The target is ribonuclease VapC from Planctomycetota.

Target sequence: MSDVVVDSSVVAKWFAPEPNSVKARRLLKDVPAAGDRLVILDLAFAEVANAIWNKHRRKLMTRAEAEGSIANLLNSPLHAESAARLLKSAFEIAVKYDRAVYDAMFVALAHDLGIKGVTADEPLYNTTHADFPQIMLLRNWP

Starting nanobody, numbered sequentially along the chain: EVQLVESGGGLVQAGGSLRLSCVASGIDLEDEYLAWYRQPPGNERDWVATILVDIIAYADSVKGRFTVSRDNAKNTLYLQMNSLEPEDTATYYCWDLFQNIWGQGTLVTVSS

Predicted structure:
């Protein structure tokens, strides 16, 4: 097993009972247990925090529950990579596949590092996987 | 049926220690998102600590005094509480996020 890039869609499932949350937790357990790293963009922390905040705003999570989740996110074994260094390649991907630059940065990171990238964003996978075969859907994680 | 049952609460003097237990049935705790919360008398429920897989986080008010652990063989979550203060007086609950199941709570009273 190698290092694995994850995006905010995968990490957000650690903190909510959503489809494929069991697979997201399996990834959190298995990759570090193999001695490998979970790699994420630095900006993805803000994206996950916003997802937690939005659940609180929608009354799906109390403030106390959201606070616990934020603390756990900060203690997670995530290796952060700079989004800024990938900006040019991410912009090219965003233009080519008509996706937000934020989503394209995940693809750019996995490509730059030459490693598997796992996402729960099915539209992103469907539009990019033919040219970026290292991109995998979370539901297909073993 | 999934159940969480807390125990180990009681009356203790300031500076003392207690260990709380949360025994689960109907579910394997190993890979769950588990947490301790507490509700002081007349107040809202506060977060104390969480454990997700091997990731543990503590509220600032309890860091260095409280320790969470899990015994997978006994399917039990523990909260070791040291250097207790009167402000720690509360009913303590364990919670499983993914099942959205709470225990009944165990009362801890810390006297000065």

All structures and binding changes described here are computed predictions, not measurements.

## Variant 1

True or false: L52V with L97I strengthens binding? False; predicted binding gets weaker. Binder L52, in CDR2, rests against target W14, R25, L28 and N72, whereas the shorter valine reaches only F15 and N72. In CDR3, I97 trades target F15 and A16 for E65. Lost hydrophobic contact is a plausible cause.

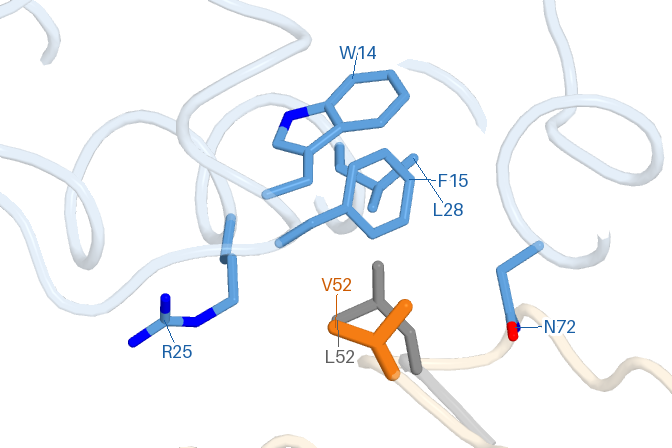
L52V near target W14, F15, R25, L28 and N72, with the old side chain gray, the new one orange and target residues blue. Here and below, any dashes link polar atoms that lie close in one sampled model; the text counts only contacts that most of the models share.

## Variant 2

Should E30Q with D31Y be considered a gain in binding? No, the predicted effect is about neutral. Both CDR1 positions give up salt bridges to target K29. Tyrosine lies against target R26 and K29, and binder E32 pairs with target R25, which may compensate.

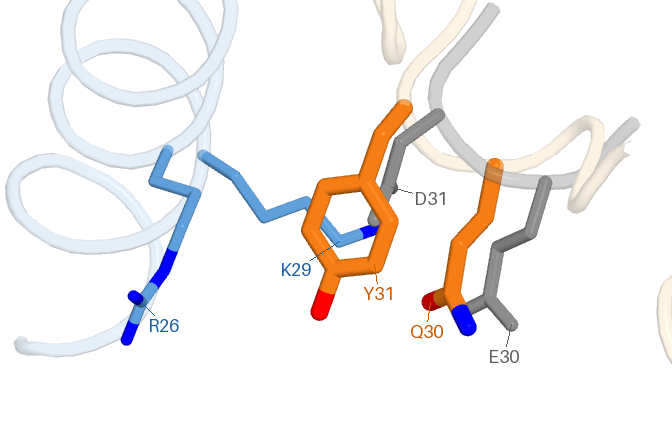
D31Y and E30Q beside target R26 and K29.

## Variant 3

Is binding preserved with L52R and A57R? No, it is predicted to fall sharply. No reliable pose emerges, so contacts cannot explain this. Long, charged arginines may fit poorly where leucine meets target W14 and L28 and alanine meets A71.

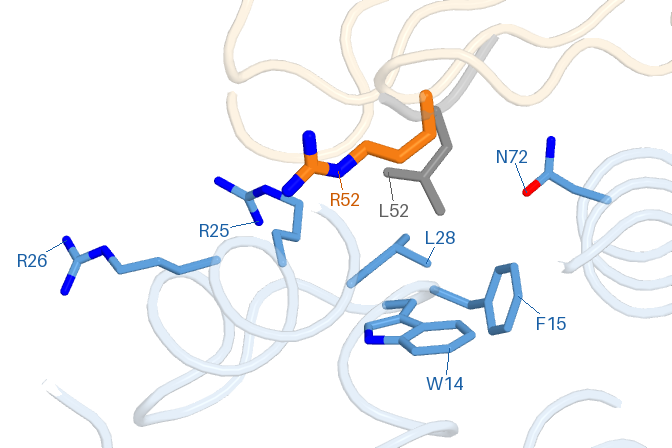
L52R laid onto the earlier pose, near target W14, F15, R25 and L28.

## Variant 4

What happens to affinity with L52T and A57S? Predicted affinity falls steeply. S57 still touches target A71, but the small, polar T52 loses leucine's contacts and only grazes N72. Backbone hydrogen bonds from binder I55 and I56 to target N72 and N75 also vanish, suggesting that CDR2 loosens.

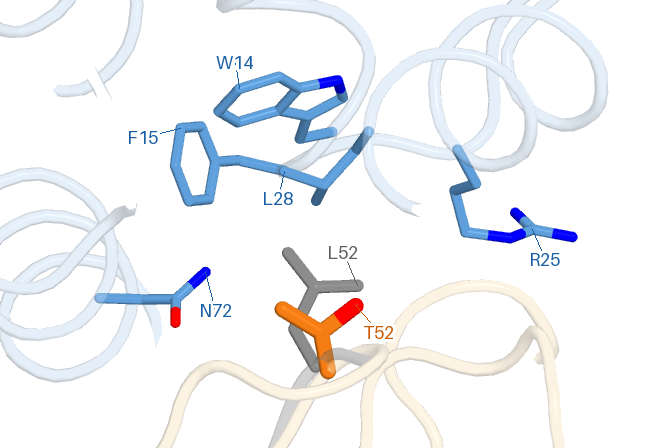
L52T near target W14, R25, L28 and N72.

## Variant 5

Could I55H with F98L boost binding? No, the model expects a reduction. In CDR2, H55 keeps target L28, P77 and the backbone bond to N72, but loses N75 and S76. In CDR3, L98 lacks the aromatic ring's reach to target W14 and S21. Either loss could matter.

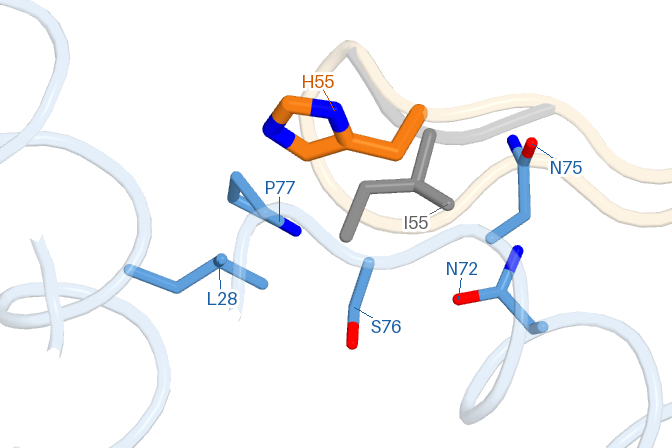
I55H near target L28, N72, N75, S76 and P77.

## Variant 6

Do T50Y, L52S and W95K enhance binding? No, they greatly reduce predicted binding. Without a dependable pose, the cause is unclear. The changes put a bulky ring at the position facing target G68, shrink leucine 52 and remove the tryptophan lying against target E65.

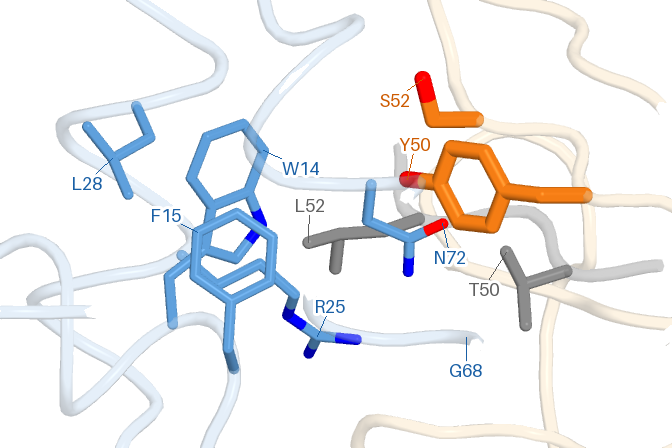
L52S and T50Y near target W14, L28, G68 and N72.

## Variant 7

True or false: D31E with I55N strengthens binding? True, predicted binding improves, and this becomes the running best. The longer E31 keeps the salt bridge to target K29 and now also lies against it. N55 exchanges hydrophobic contact with target L28 for added hydrogen bonds to N72 and S76. Either change could be responsible.

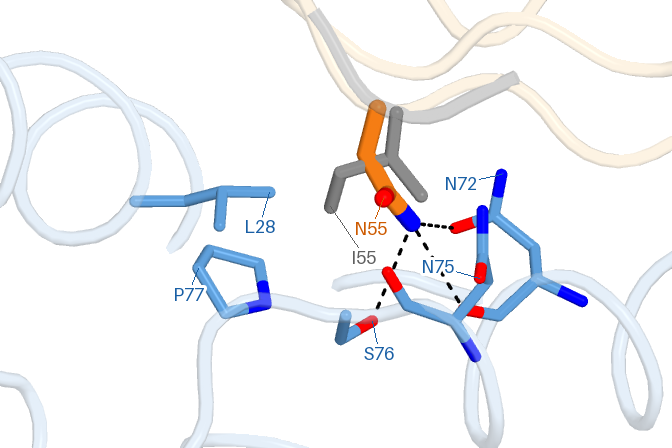
I55N beside target L28, N72, S76 and P77.

## Variant 8

Is A57G with L97W a gain in binding? No, the predicted loss is large. Glycine lacks the methyl group that touches target A71 and N72, while W97 keeps F15 but loses A16. Binder E31 and Y33 also shed hydrogen bonds, hinting at a wider disturbance.

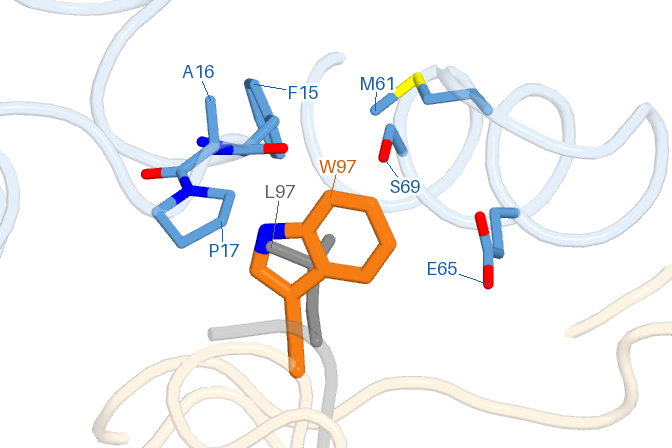
L97W near target F15, A16, E65 and S69.

## Variant 9

Is binding preserved with I56T and L97Q? No, it is much reduced in the model. Q97 hydrogen-bonds to target S69 and N72, but the pose moves. Binder position 56 loses its backbone bond to target N75, and binder E30 its salt bridge to K29. The new bonds apparently cannot offset this.

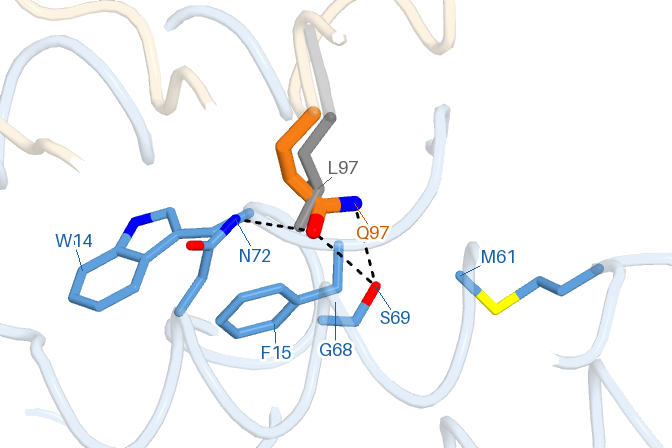
L97Q near target F15, S69 and N72, with the old binder laid onto the new pose.

## Variant 10

What happens to affinity with E32L, Y33F and L52T? Predicted affinity drops sharply. No trustworthy pose is found, leaving the cause open. Binder E32 hardly contacts the target, F33 lacks the hydroxyl that bonds to target S69, and threonine again replaces the well-packed L52.

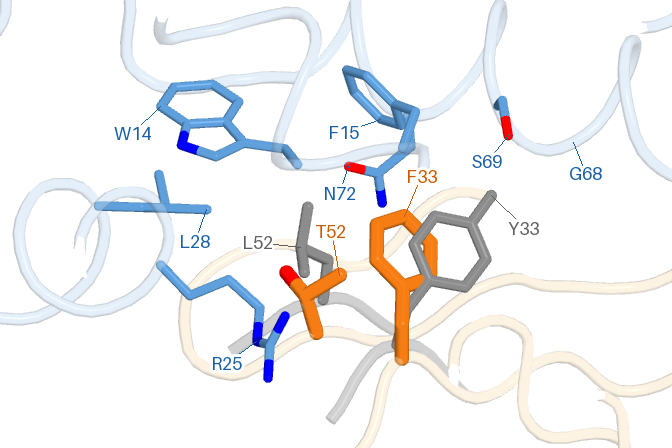
Y33F and L52T laid onto the earlier pose, near target W14, F15, L28 and S69.

## Variant 11

Could T50H, N55I and L97K boost binding? Yes, the model expects a gain, and all three join E31 in the running best. H50 extends the contact from target G68 to E65, and the restored I55 regains L28. K97 lies along target F15 and hydrogen-bonds to its backbone and to S69, while binder Y33 loses its S69 bonds. Lysine's carbon chain and polar tip plausibly suit this mixed surface, though no change is tested alone.

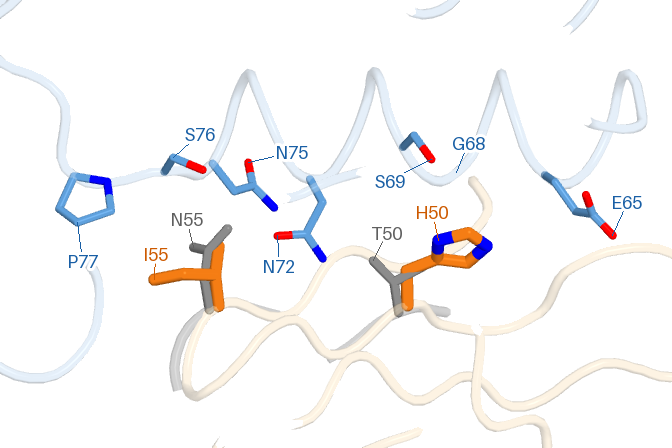
N55I and T50H near target E65, G68, N72, N75 and P77.

## Variant 12

Do E30T and Y33G enhance binding? Yes, predicted binding improves, making this the running best. T30 replaces a salt bridge to target K29 with a hydrogen bond. G33 gives up tyrosine's remaining contact, with target F15, and K97 loses its bond to the F15 backbone. The contacts do not explain the gain, though removing the ring might relieve crowding.

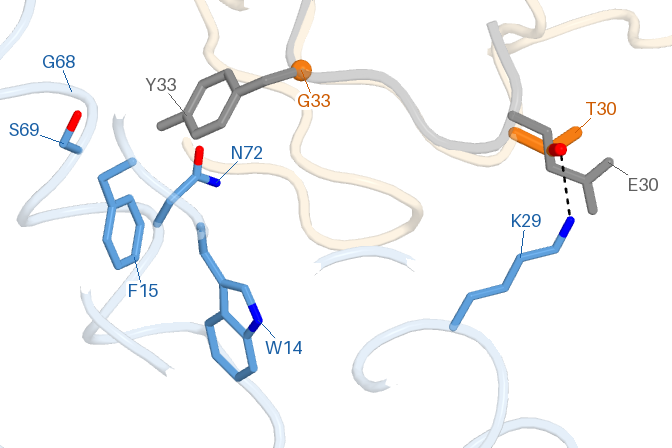
Y33G and E30T near target F15, K29 and S69.

## Variant 13

True or false: V53E with I55F strengthens binding? False; predicted binding gets far weaker. E53 loses target R25 and forms no salt bridge with nearby K29, while F55 loses N75 and S76. Binder T30 and E31 also lose their bonds to K29. Compact, branched side chains seem to fit better here.

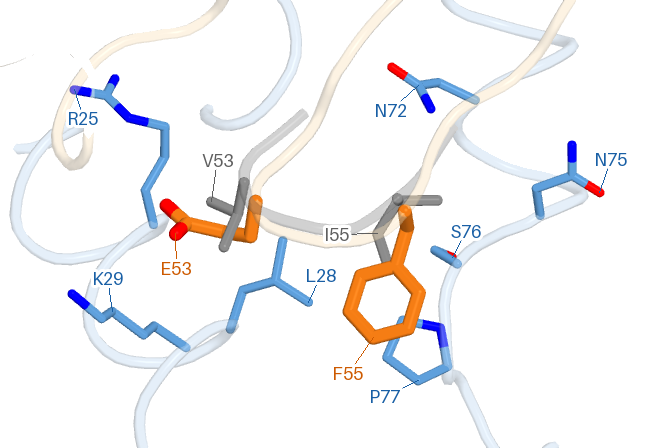
I55F and V53E near target R25, L28, K29 and P77.

## Variant 14

Do L52D, I56K and F98P count as a gain in binding? No, a heavy loss is predicted. There is no credible pose to explain it. Aspartate brings charge to the patch around target W14 and L28, proline removes the aromatic ring beside W14 and P17, and lysine replaces a residue whose backbone bonds to N75.

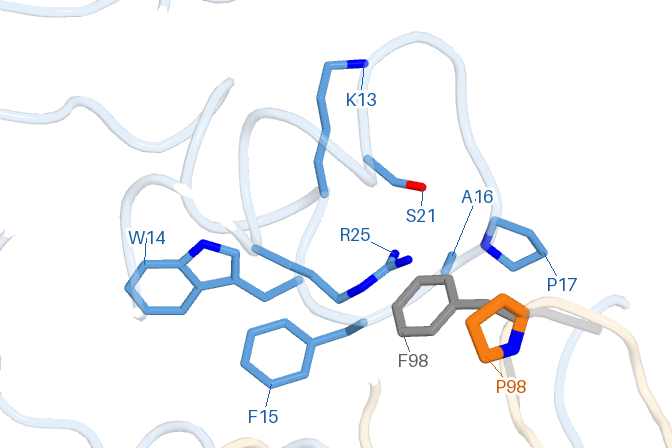
F98P laid onto the earlier pose, near target W14, A16, P17 and R25.

## Variant 15

Is binding preserved with H50T and F98W? No, predicted binding is greatly reduced. W98 keeps most of phenylalanine's contacts, swapping target S21 for F15. T50 loses target E65 and G68, and framework residue Y37 of the binder loses its bond to the E65 backbone. Removing histidine may be the costlier change.

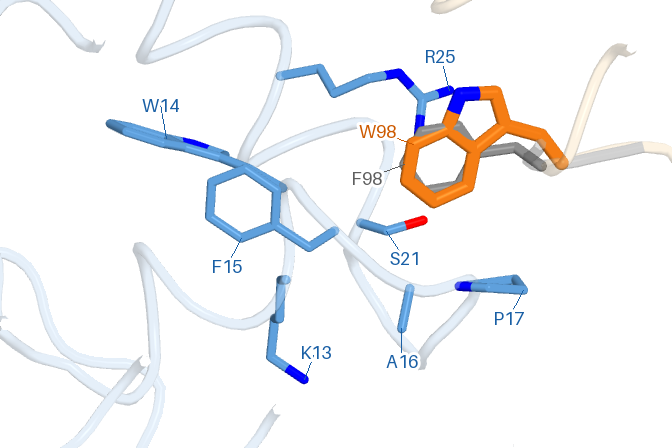
F98W near target W14, F15, A16, P17 and S21.

## Variant 16

What happens to affinity with T30D, E31D and H50T? Predicted affinity falls a long way. Both aspartates pair with target K29, but the shorter D31 loses the salt bridge to R26. T50 again loses target E65 and G68, and binder L52 slips off R25 and L28. The repeated loss with H50T suggests that histidine matters, without isolating it.

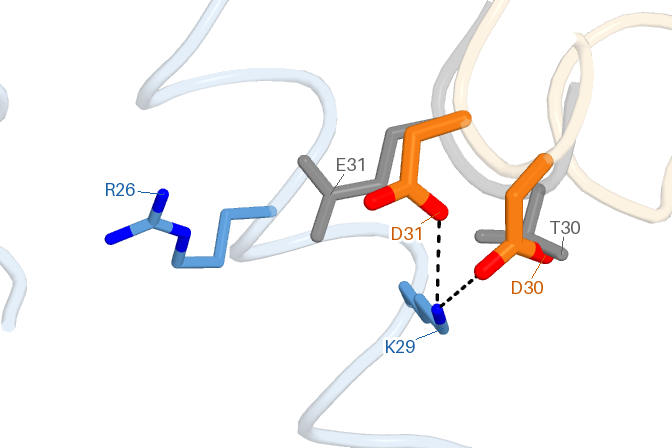
E31D and T30D beside target R26 and K29.

## What the predictions favor

Variant 12 is the overall best, carrying E30T, D31E, Y33G, T50H and L97K. It has a confidently modelled interface and is predicted to bind far better than the start.

Final sequence: EVQLVESGGGLVQAGGSLRLSCVASGIDLTEEGLAWYRQPPGNERDWVAHILVDIIAYADSVKGRFTVSRDNAKNTLYLQMNSLEPEDTATYYCWDKFQNIWGQGTLVTVSS

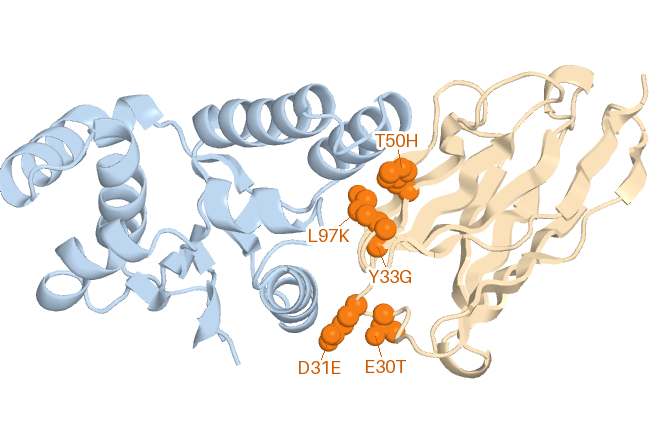
The whole final complex, with the target pale blue, the binder pale orange and side chains that differ from the start as orange spheres.

The predictions favor a hydrophobic core of binder L52, V53 and F98 against target W14, F15, P17, L28 and the stem of R25. Every variant replacing L52 or F98 fares worse, though always alongside other changes. Binder 55 suits isoleucine or asparagine, with the backbone of 55 and 56 bonded to target N72 and N75, and alanine at 57 against A71.

Around this core, they favor glutamate at binder 31 for target R26 and K29, histidine at 50 for E65 and G68, and lysine at 97 for F15 and S69. Binder Y37, W47 and W95 cover the target helix from A64 to A71. Binder 30 needs no charge, and 33 can be glycine.

They argue against smaller or charged residues at binder 52, rings at 55 and a return to threonine at 50, and against adding polar contacts at the expense of the CDR2 backbone bonds.